# Shaping a minibinder against a SagB/ThcOx family dehydrogenase

The starting design is a 71-residue minibinder containing an N-terminal helix followed by a pair of strands. It has no well-defined seat on its target, a SagB/ThcOx family dehydrogenase from Massilia eburnea. All structures and outcomes here are computed predictions, and none has been tested experimentally.

Target sequence: MSMVDILRRRCSQRTFAPASLPLYQLSRLLWAAAGYNRPDHRTAPSAYNNQETDVYVALKEGLYCYDAGLNLLLNVNAEDIRHLTGTQDFVADAPVNLIFVADLARMQLVEPDEMLQMAAIAAGCMSQNVALMCAAEGLASVPRALIDRERLAAAMGLGLNQHILLAQSIGEPMPARANGAGA

Starting binder: MSPEDRAEIIALLRELARLDPNAILYLRNGVLHYEYEPEDPSPSTSPSGSEDDADAEAIKRRIRELLERSR

Co-folded model of the target and the binder:
Amino acid sequence: MSMVDILRRRCSQRTFAPASLPLYQLSRLLWAAAGYNRPDHRTAPSAYNNQETDVYVALKEGLYCYDAGLNLLLNVNAEDIRHLTGTQDFVADAPVNLIFVADLARMQLVEPDEMLQMAAIAAGCMSQNVALMCAAEGLASVPRALIDRERLAAAMGLGLNQHILLAQSIGEPMPARANGAGA
Amino acid sequence: MSPEDRAEIIALLRELARLDPNAILYLRNGVLHYEYEPEDPSPSTSPSGSEDDADAEAIKRRIRELLERSR
Repeated sequence: MSMVDILRRRCSQRTFAPASLPLYQLSRLLWAAAGYNRPDHRTAPSAYNNQETDVYVALKEGLYCYDAGLNLLLNVNAEDIRHLTGTQDFVADAPVNLIFVADLARMQLVEPDEMLQMAAIAAGCMSQNVALMCAAEGLASVPRALIDRERLAAAMGLGLNQHILLAQSIGEPMPARANGAGA
Repeated sequence: MSPEDRAEIIALLRELARLDPNAILYLRNGVLHYEYEPEDPSPSTSPSGSEDDADAEAIKRRIRELLERSR
């Protein structure tokens, strides 16, 4: 499948089948977001290679943080917080919700008043890599910025230097059908 | 778990992440969990396939051994 084909398929989809993703597939998506495709460099760029953005994974089984160097999901807590990852109704229906969190303490050589802007650009690149991988693998995804950041940060136990930039819902697409509206 | 075993596990995880990005694990309360494990090591390697596949399987086996030792 060519990159042009993948770009043609990529779209935001908000309807998800309830099935969990297999771990190998989740691993691939996390690698696309924040993995290392060469020594000391991620698949997605960041200002001065600061790599300031961590990817958290909200699952029914709990909240995890992705460790790209060791390819591990590190359990943060056992709570299903998917409903907190956005203000829209579908977020709790997605089996996977990614949360992109910048740690501004890791940002060097960036002026303080530009740190969030630069981190948000990097998180956008990470999220787009996930969306492209989803398109290639037949998965639905949608990035989201409508988030009650204070409530979510508290539920995640985030510190003062950690800022939620973006979330992204992922799952198997719901089968295409005419929804029974009197079409 | 001994410091030597911990250091070896970390080195093995780092190498596994480089060789097989599909092999993610959960770390929960200091315990590693596999969600998927091949039933047996592939009985036939794919000799024309990749030495990386055989290396990754050997690494997974060694990690399991070290984890079982630490119980």

Each mutant is built on the best design so far, the incumbent, and is compared with it.

## The binder's first strand

With R28F, in the binder's first strand, interaction with the target is predicted to be disfavoured. A flexible, positively charged side chain gives way to a rigid aromatic ring. Neither version settles into a reliable position, so the loss cannot be traced to a contact.

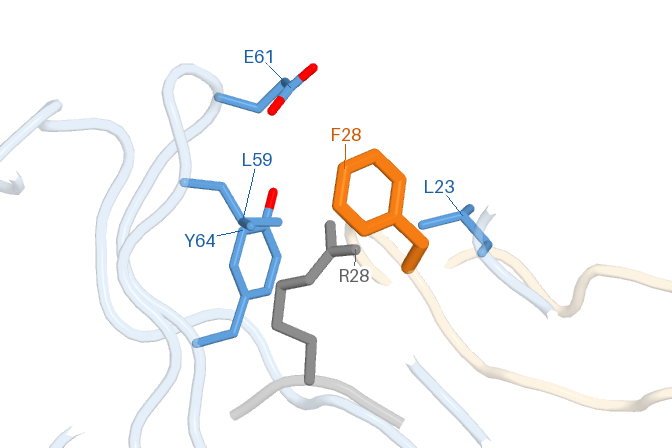
R28F near target Leu23, Leu59, Glu61 and Tyr64, with the old binder laid onto the new pose; in close-ups the old side chain is gray, the new one orange and the target's residues blue. The close-ups each come from a single predicted structure, whose polar contacts are dashed; some don't hold up in repeat predictions, and the text doesn't count them.

Engineered together into the incumbent, L25Y and L27I are expected to loosen binding. The first puts a phenol ring on the strand, and the second moves a side-chain branch closer to the backbone. The pose stays uncertain, and this mutant cannot tell us which mutation is responsible.

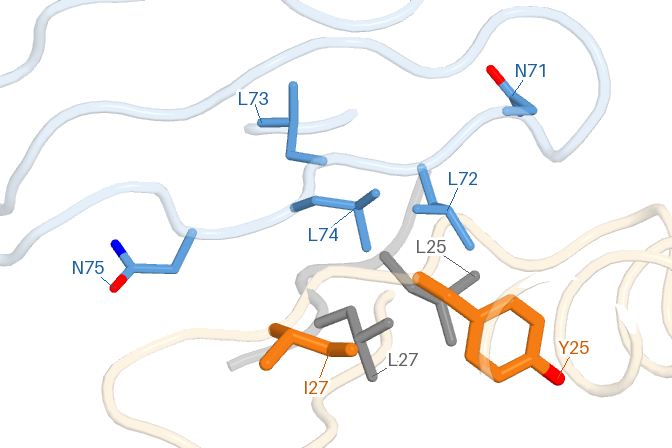
L25Y and L27I beside target residues Asn71 to Asn75.

If Y26H is tested, it should come out behind the incumbent. Histidine keeps a ring at this strand position, but a smaller and more polar one. There are no dependable contacts to compare.

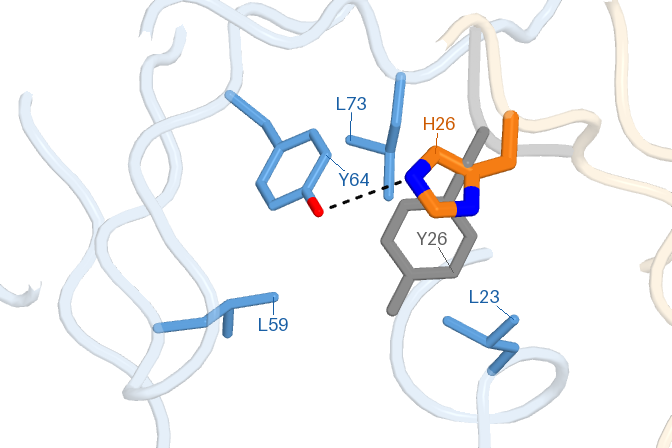
Y26H with target Leu23, Leu59, Tyr64 and Leu73.

Y26N also makes for a worse predicted binder. The amide removes the ring altogether, and placement is still unresolved. Since both smaller, more polar replacements lose, we can tentatively infer that binder position 26 benefits from a large ring.

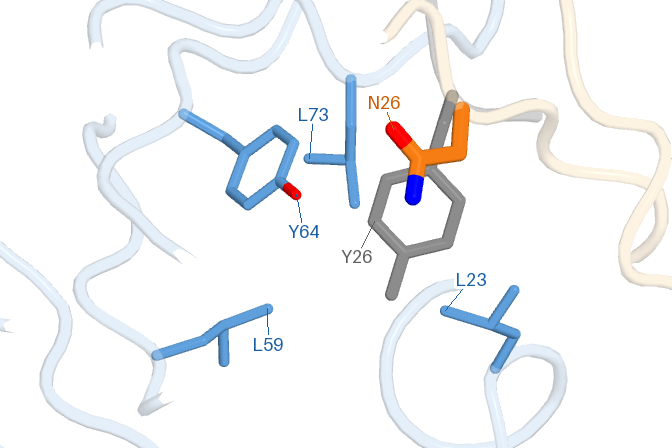
Y26N with target Leu23, Leu59, Tyr64 and Leu73.

## The binder's strands and their surroundings

The I24L mutant is modelled to engage the target about as strongly as the incumbent does. This residue lies in the loop just before the first strand. The swap preserves size and hydrophobicity, and the binder remains without a definite seat.

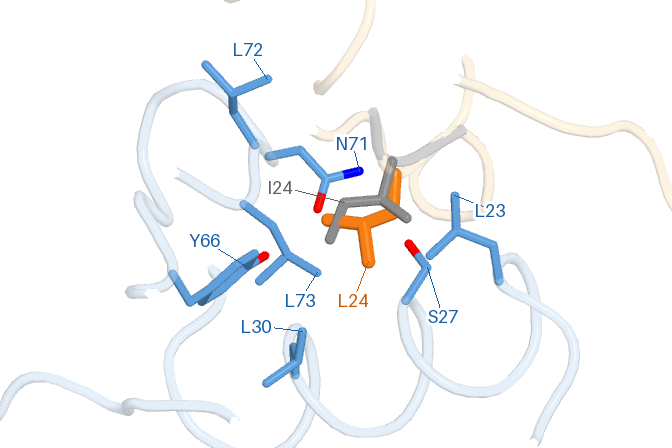
I24L among target Leu23, Ser27, Leu30, Tyr66, Asn71, Leu72 and Leu73.

Under H33S, the predicted interaction is essentially unaffected. Trading a ring for a small hydroxyl side chain on the second strand does nothing to settle the pose.

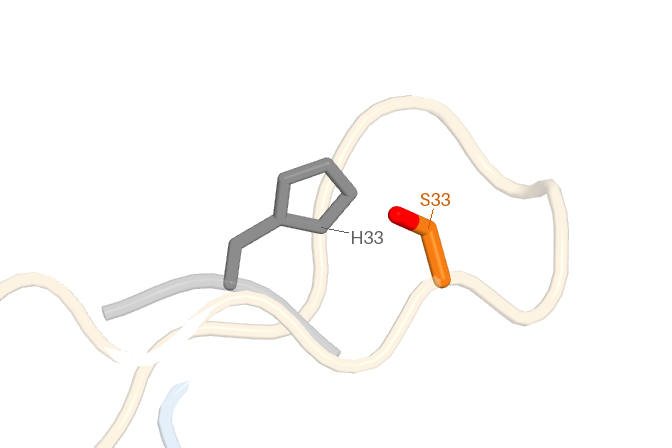
H33S, with the old binder laid onto the new pose and no target residue close enough to draw.

Introducing R18E and E37D together loosens binding in the prediction. One reverses a charge on the first helix, while the other shortens an acidic side chain in a loop. With no trustworthy placement before or after, the cause remains open.

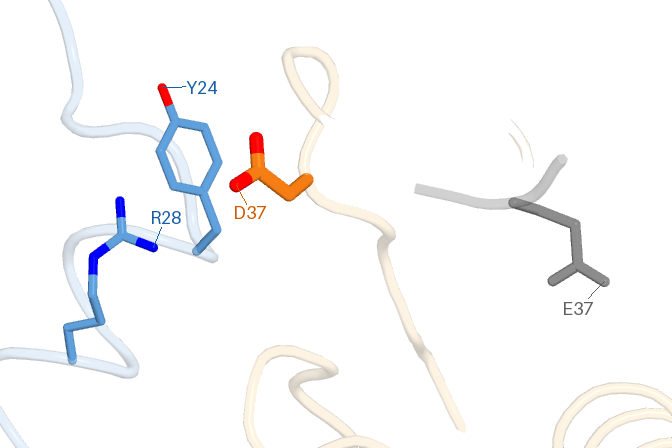
E37D near target Tyr24 and Arg28, with the old binder laid onto the new pose.

L27A should come out roughly level with the incumbent. Where binder Leu27 has no assignable contacts, Ala27 forms backbone-to-backbone hydrogen bonds with target Leu73 and Asn75. This is how strands pair in a β-sheet, and it requires no large side chain. The pairing brings no clear gain here, so the starting design stays.

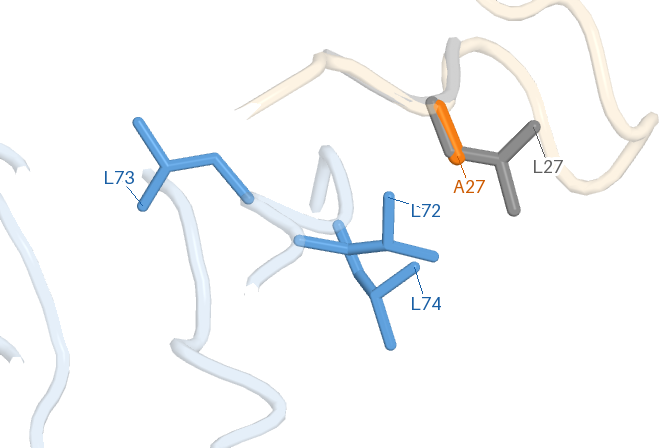
L27A beside target Leu72, Leu73 and Leu74.

Against this target, L27F with L32M makes for a worse binder, as computed. The pair places an aromatic ring on the first strand and a flexible thioether on the second. The mutant has no reliable pose, and the two effects cannot be separated.

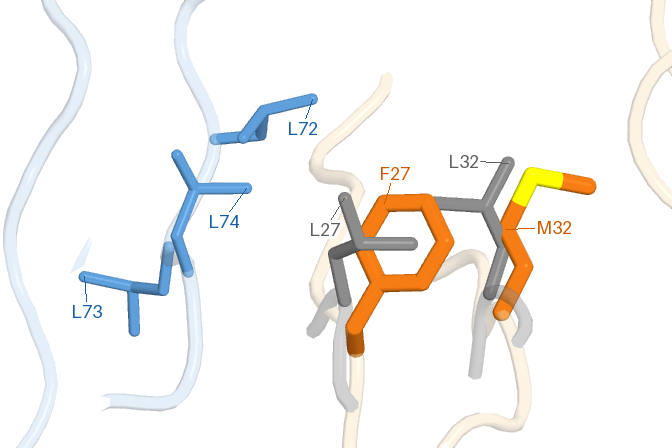
L27F and L32M with target Leu72, Leu73 and Leu74.

The L25V mutant is expected to hold the target about as firmly as the incumbent. Valine's β-branched side chain generally suits strands, but that preference is not enough to define an interface here.

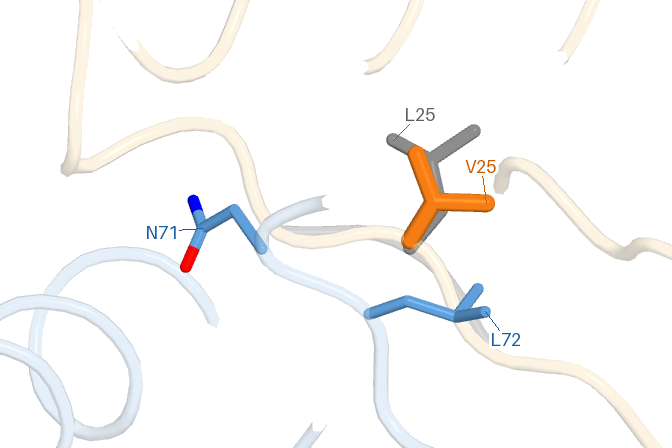
L25V next to target Asn71 and Leu72.

With A17P and I24V, interaction is predicted to be disfavoured. Proline lacks the backbone NH that a helix uses for hydrogen bonding, so it may disturb the first helix, while valine trims the loop side chain. Either could matter, and the uncertain pose cannot decide between them.

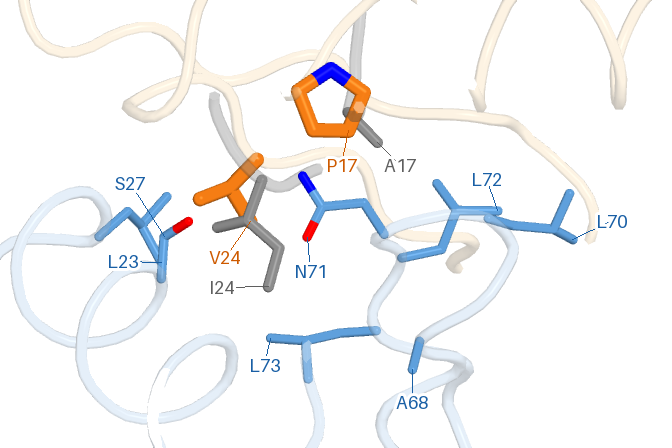
A17P and I24V with target Leu23, Ser27, Ala68 and Leu70 to Leu73.

Built into the incumbent, L27Y roughly preserves predicted binding, again without a settled placement. Alanine and tyrosine both come out about level with leucine, so side-chain size at binder position 27 seems to matter little in this background. It would therefore be unsafe to blame the earlier L27F and L32M loss on the ring alone.

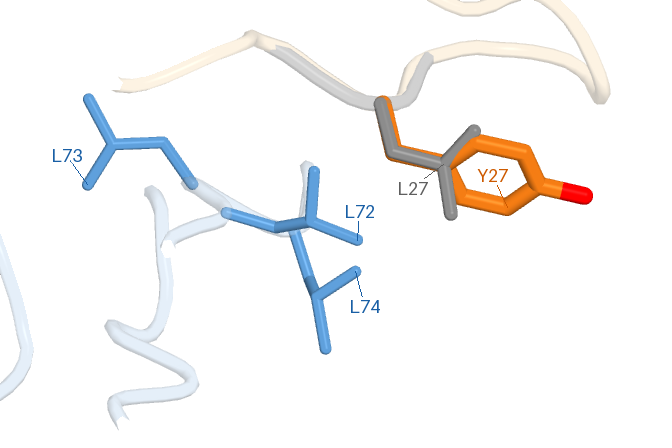
L27Y beside target Leu72, Leu73 and Leu74.

## The loop leading into the binder's first strand

If P21I is tested, it should come out far ahead of the incumbent. Binder Pro21 has no dependable contacts, whereas Ile21 rests against target Arg28 and Trp31 and makes a backbone hydrogen bond with target Ser27. All three are helical residues.

Isoleucine offers a branched hydrocarbon surface that suits an indole ring and the aliphatic stem of arginine. Removing proline also frees the loop's backbone and restores an NH group. Either effect may help anchor the binder, which now has a defined seat, with its Leu25 paired backbone to backbone with target Asn71 and Leu73. P21I is carried forward.

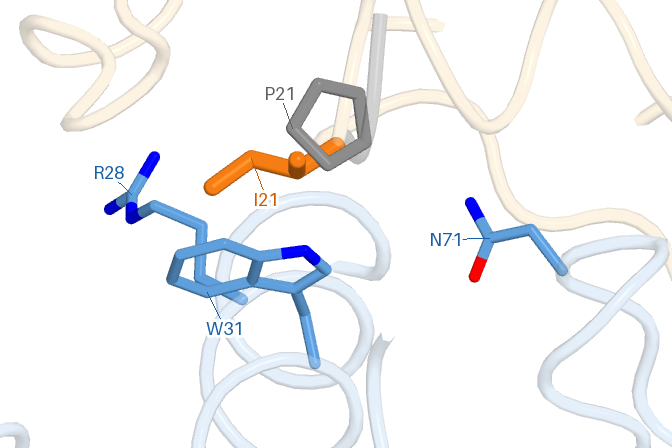
P21I with target Arg28, Trp31 and Asn71.

Adding A23S and L25Y makes for a far better predicted binder. Binder Ala23 only grazes target Ser27 and Asn71, while Ser23 forms a hydrogen bond with Asn71 that involves the backbone. Tyr25 keeps the strand pairing with target Leu73 but loses the bond to Asn71. Other contacts also disappear: binder Asn22 leaves target Tyr24, and binder Ile24 and Leu32 leave target Leu72.

The large gain may reflect a better-seated loop, though the contacts explain it only in part and neither mutation can take sole credit. Notice that L25Y also belongs to an earlier losing pair, with a different partner and background. Both mutations join the incumbent.

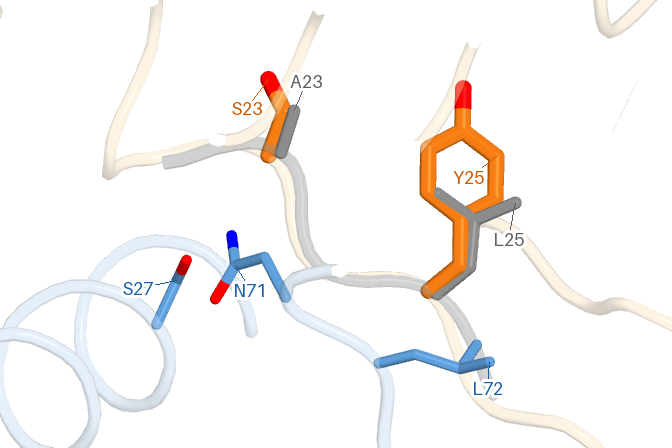
A23S and L25Y with target Ser27, Asn71 and Leu72.

## The binder's loops and the rim of the interface

The Y36P mutant is modelled to engage the target more strongly than the incumbent does. Neither tyrosine nor proline keeps a lasting contact with the target from this loop position, but binder Tyr25 regains its backbone bond with target Asn71. Proline restricts backbone rotation, so it may help indirectly by organising the loop after the second strand. Y36P is kept.

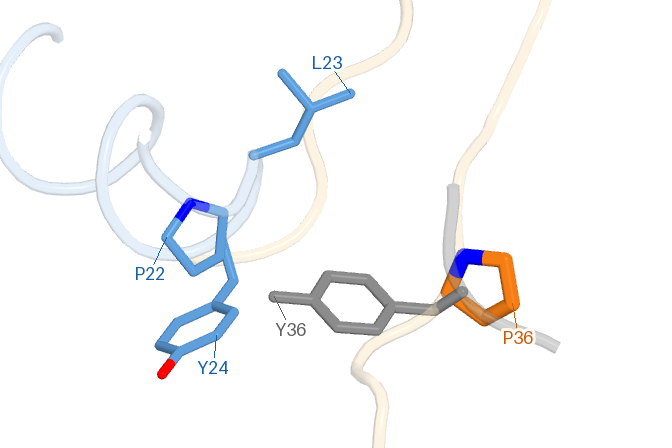
Y36P near target Pro22, Leu23 and Tyr24.

Under D40A, interaction is expected to be largely unaffected. This loop residue makes no persistent target contact, with or without its charge. The bond between binder Tyr25 and target Asn71 disappears at no evident cost, which suggests that it does not by itself explain the gain from Y36P. The incumbent stays.

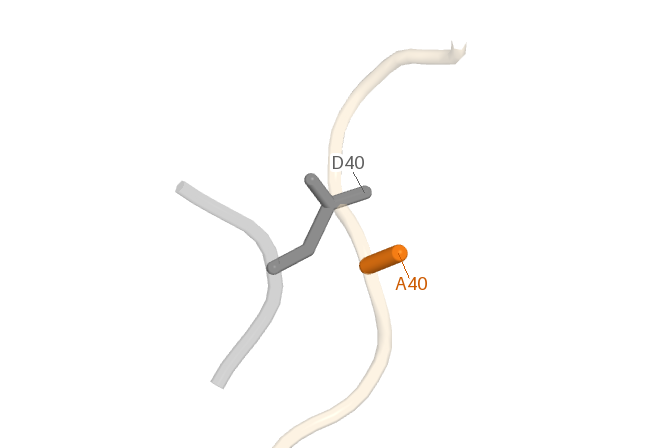
D40A, with no target residue close enough to draw.

Engineered in together, Y26F and T45A loosen predicted binding. Binder Phe26 lies against target Leu23, Tyr64 and Leu73, just as Tyr26 does, and loop position 45 has no regular contact in either form. The contacts therefore do not explain the loss. The tyrosine hydroxyl may contribute, but an indirect effect of removing Thr45 is also possible. Neither mutation is kept.

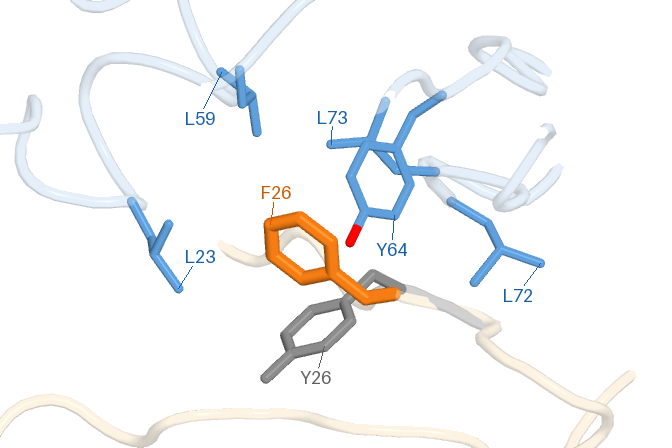
Y26F with target Leu23, Leu59, Tyr64, Leu72 and Leu73.

N22D should come out about level with the incumbent. Binder Asn22 lies against target Arg28 and hydrogen-bonds to it, while Asp22 stays against it and forms a salt bridge. Meanwhile, binder Ile21 loses its contact with that arginine, and binder Tyr25 loses its bond to target Asn71. These losses may offset the charge pairing, or the cost of stripping water from the charges may cancel its benefit. Asn22 is retained.

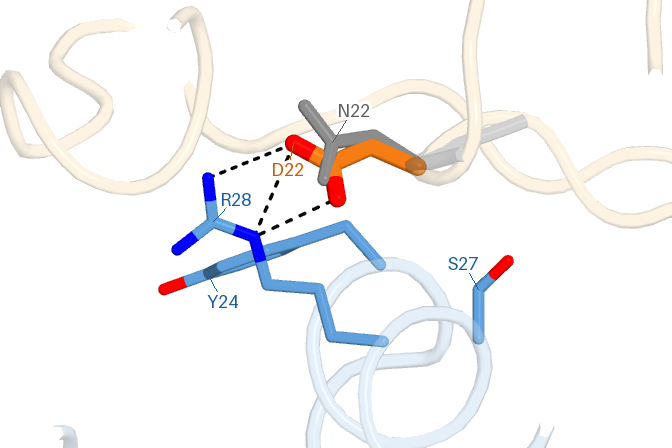
N22D with target Tyr24, Ser27 and Arg28.

## The whole interface

The best design overall carries P21I, A23S, L25Y and Y36P. It is predicted to bind far better than the starting design, and its interface is modelled with confidence.

Final binder: MSPEDRAEIIALLRELARLDINSIYYLRNGVLHYEPEPEDPSPSTSPSGSEDDADAEAIKRRIRELLERSR

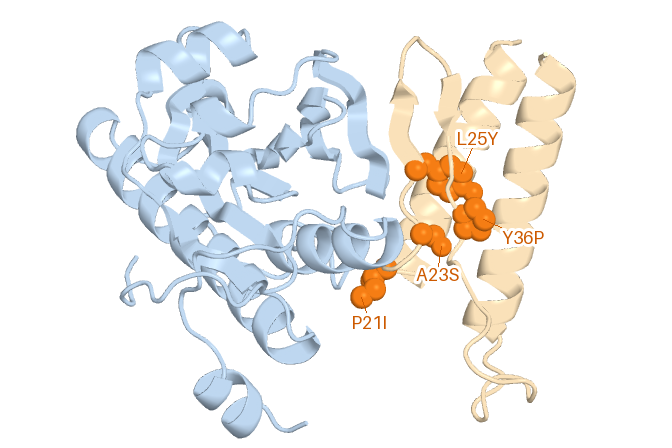
The final complex, with the target pale blue, the binder pale orange and the side chains that differ from the start as orange spheres.

The predictions favour a binder that pairs a strand with the target's Asn71 to Asn75 stretch. Binder positions 25 and 27 supply the backbone hydrogen bonds, and Leu27 also touches target Leu74. Alongside, binder Ile24 provides a hydrophobic side chain against target Leu23, Ser27, Tyr66, Asn71 and Leu73, while binder Tyr26 lays its ring on target Leu23, Tyr64 and Leu73.

The clearest single preference is isoleucine over proline at binder position 21, facing target Arg28 and Trp31. Position 22 accepts an amide or a carboxylate against that arginine. Ser23 and Tyr25 are favoured as a pair, and Pro36 helps without a steady contact of its own. At the edges, binder Leu13, Arg14 and Ala17 gather around target Leu70, binder Arg28 meets target Asn75, binder Glu35 meets target Leu23, and binder Glu37 and Pro38 meet target Tyr24.

The predictions argue against histidine or asparagine at binder position 26 and phenylalanine at binder position 28, although those comparisons come from poorly placed designs. They also discourage combining Y26F with T45A. Finally, a new hydrogen bond or salt bridge is not sufficient reason to keep a mutation, since both can appear here with no predicted gain.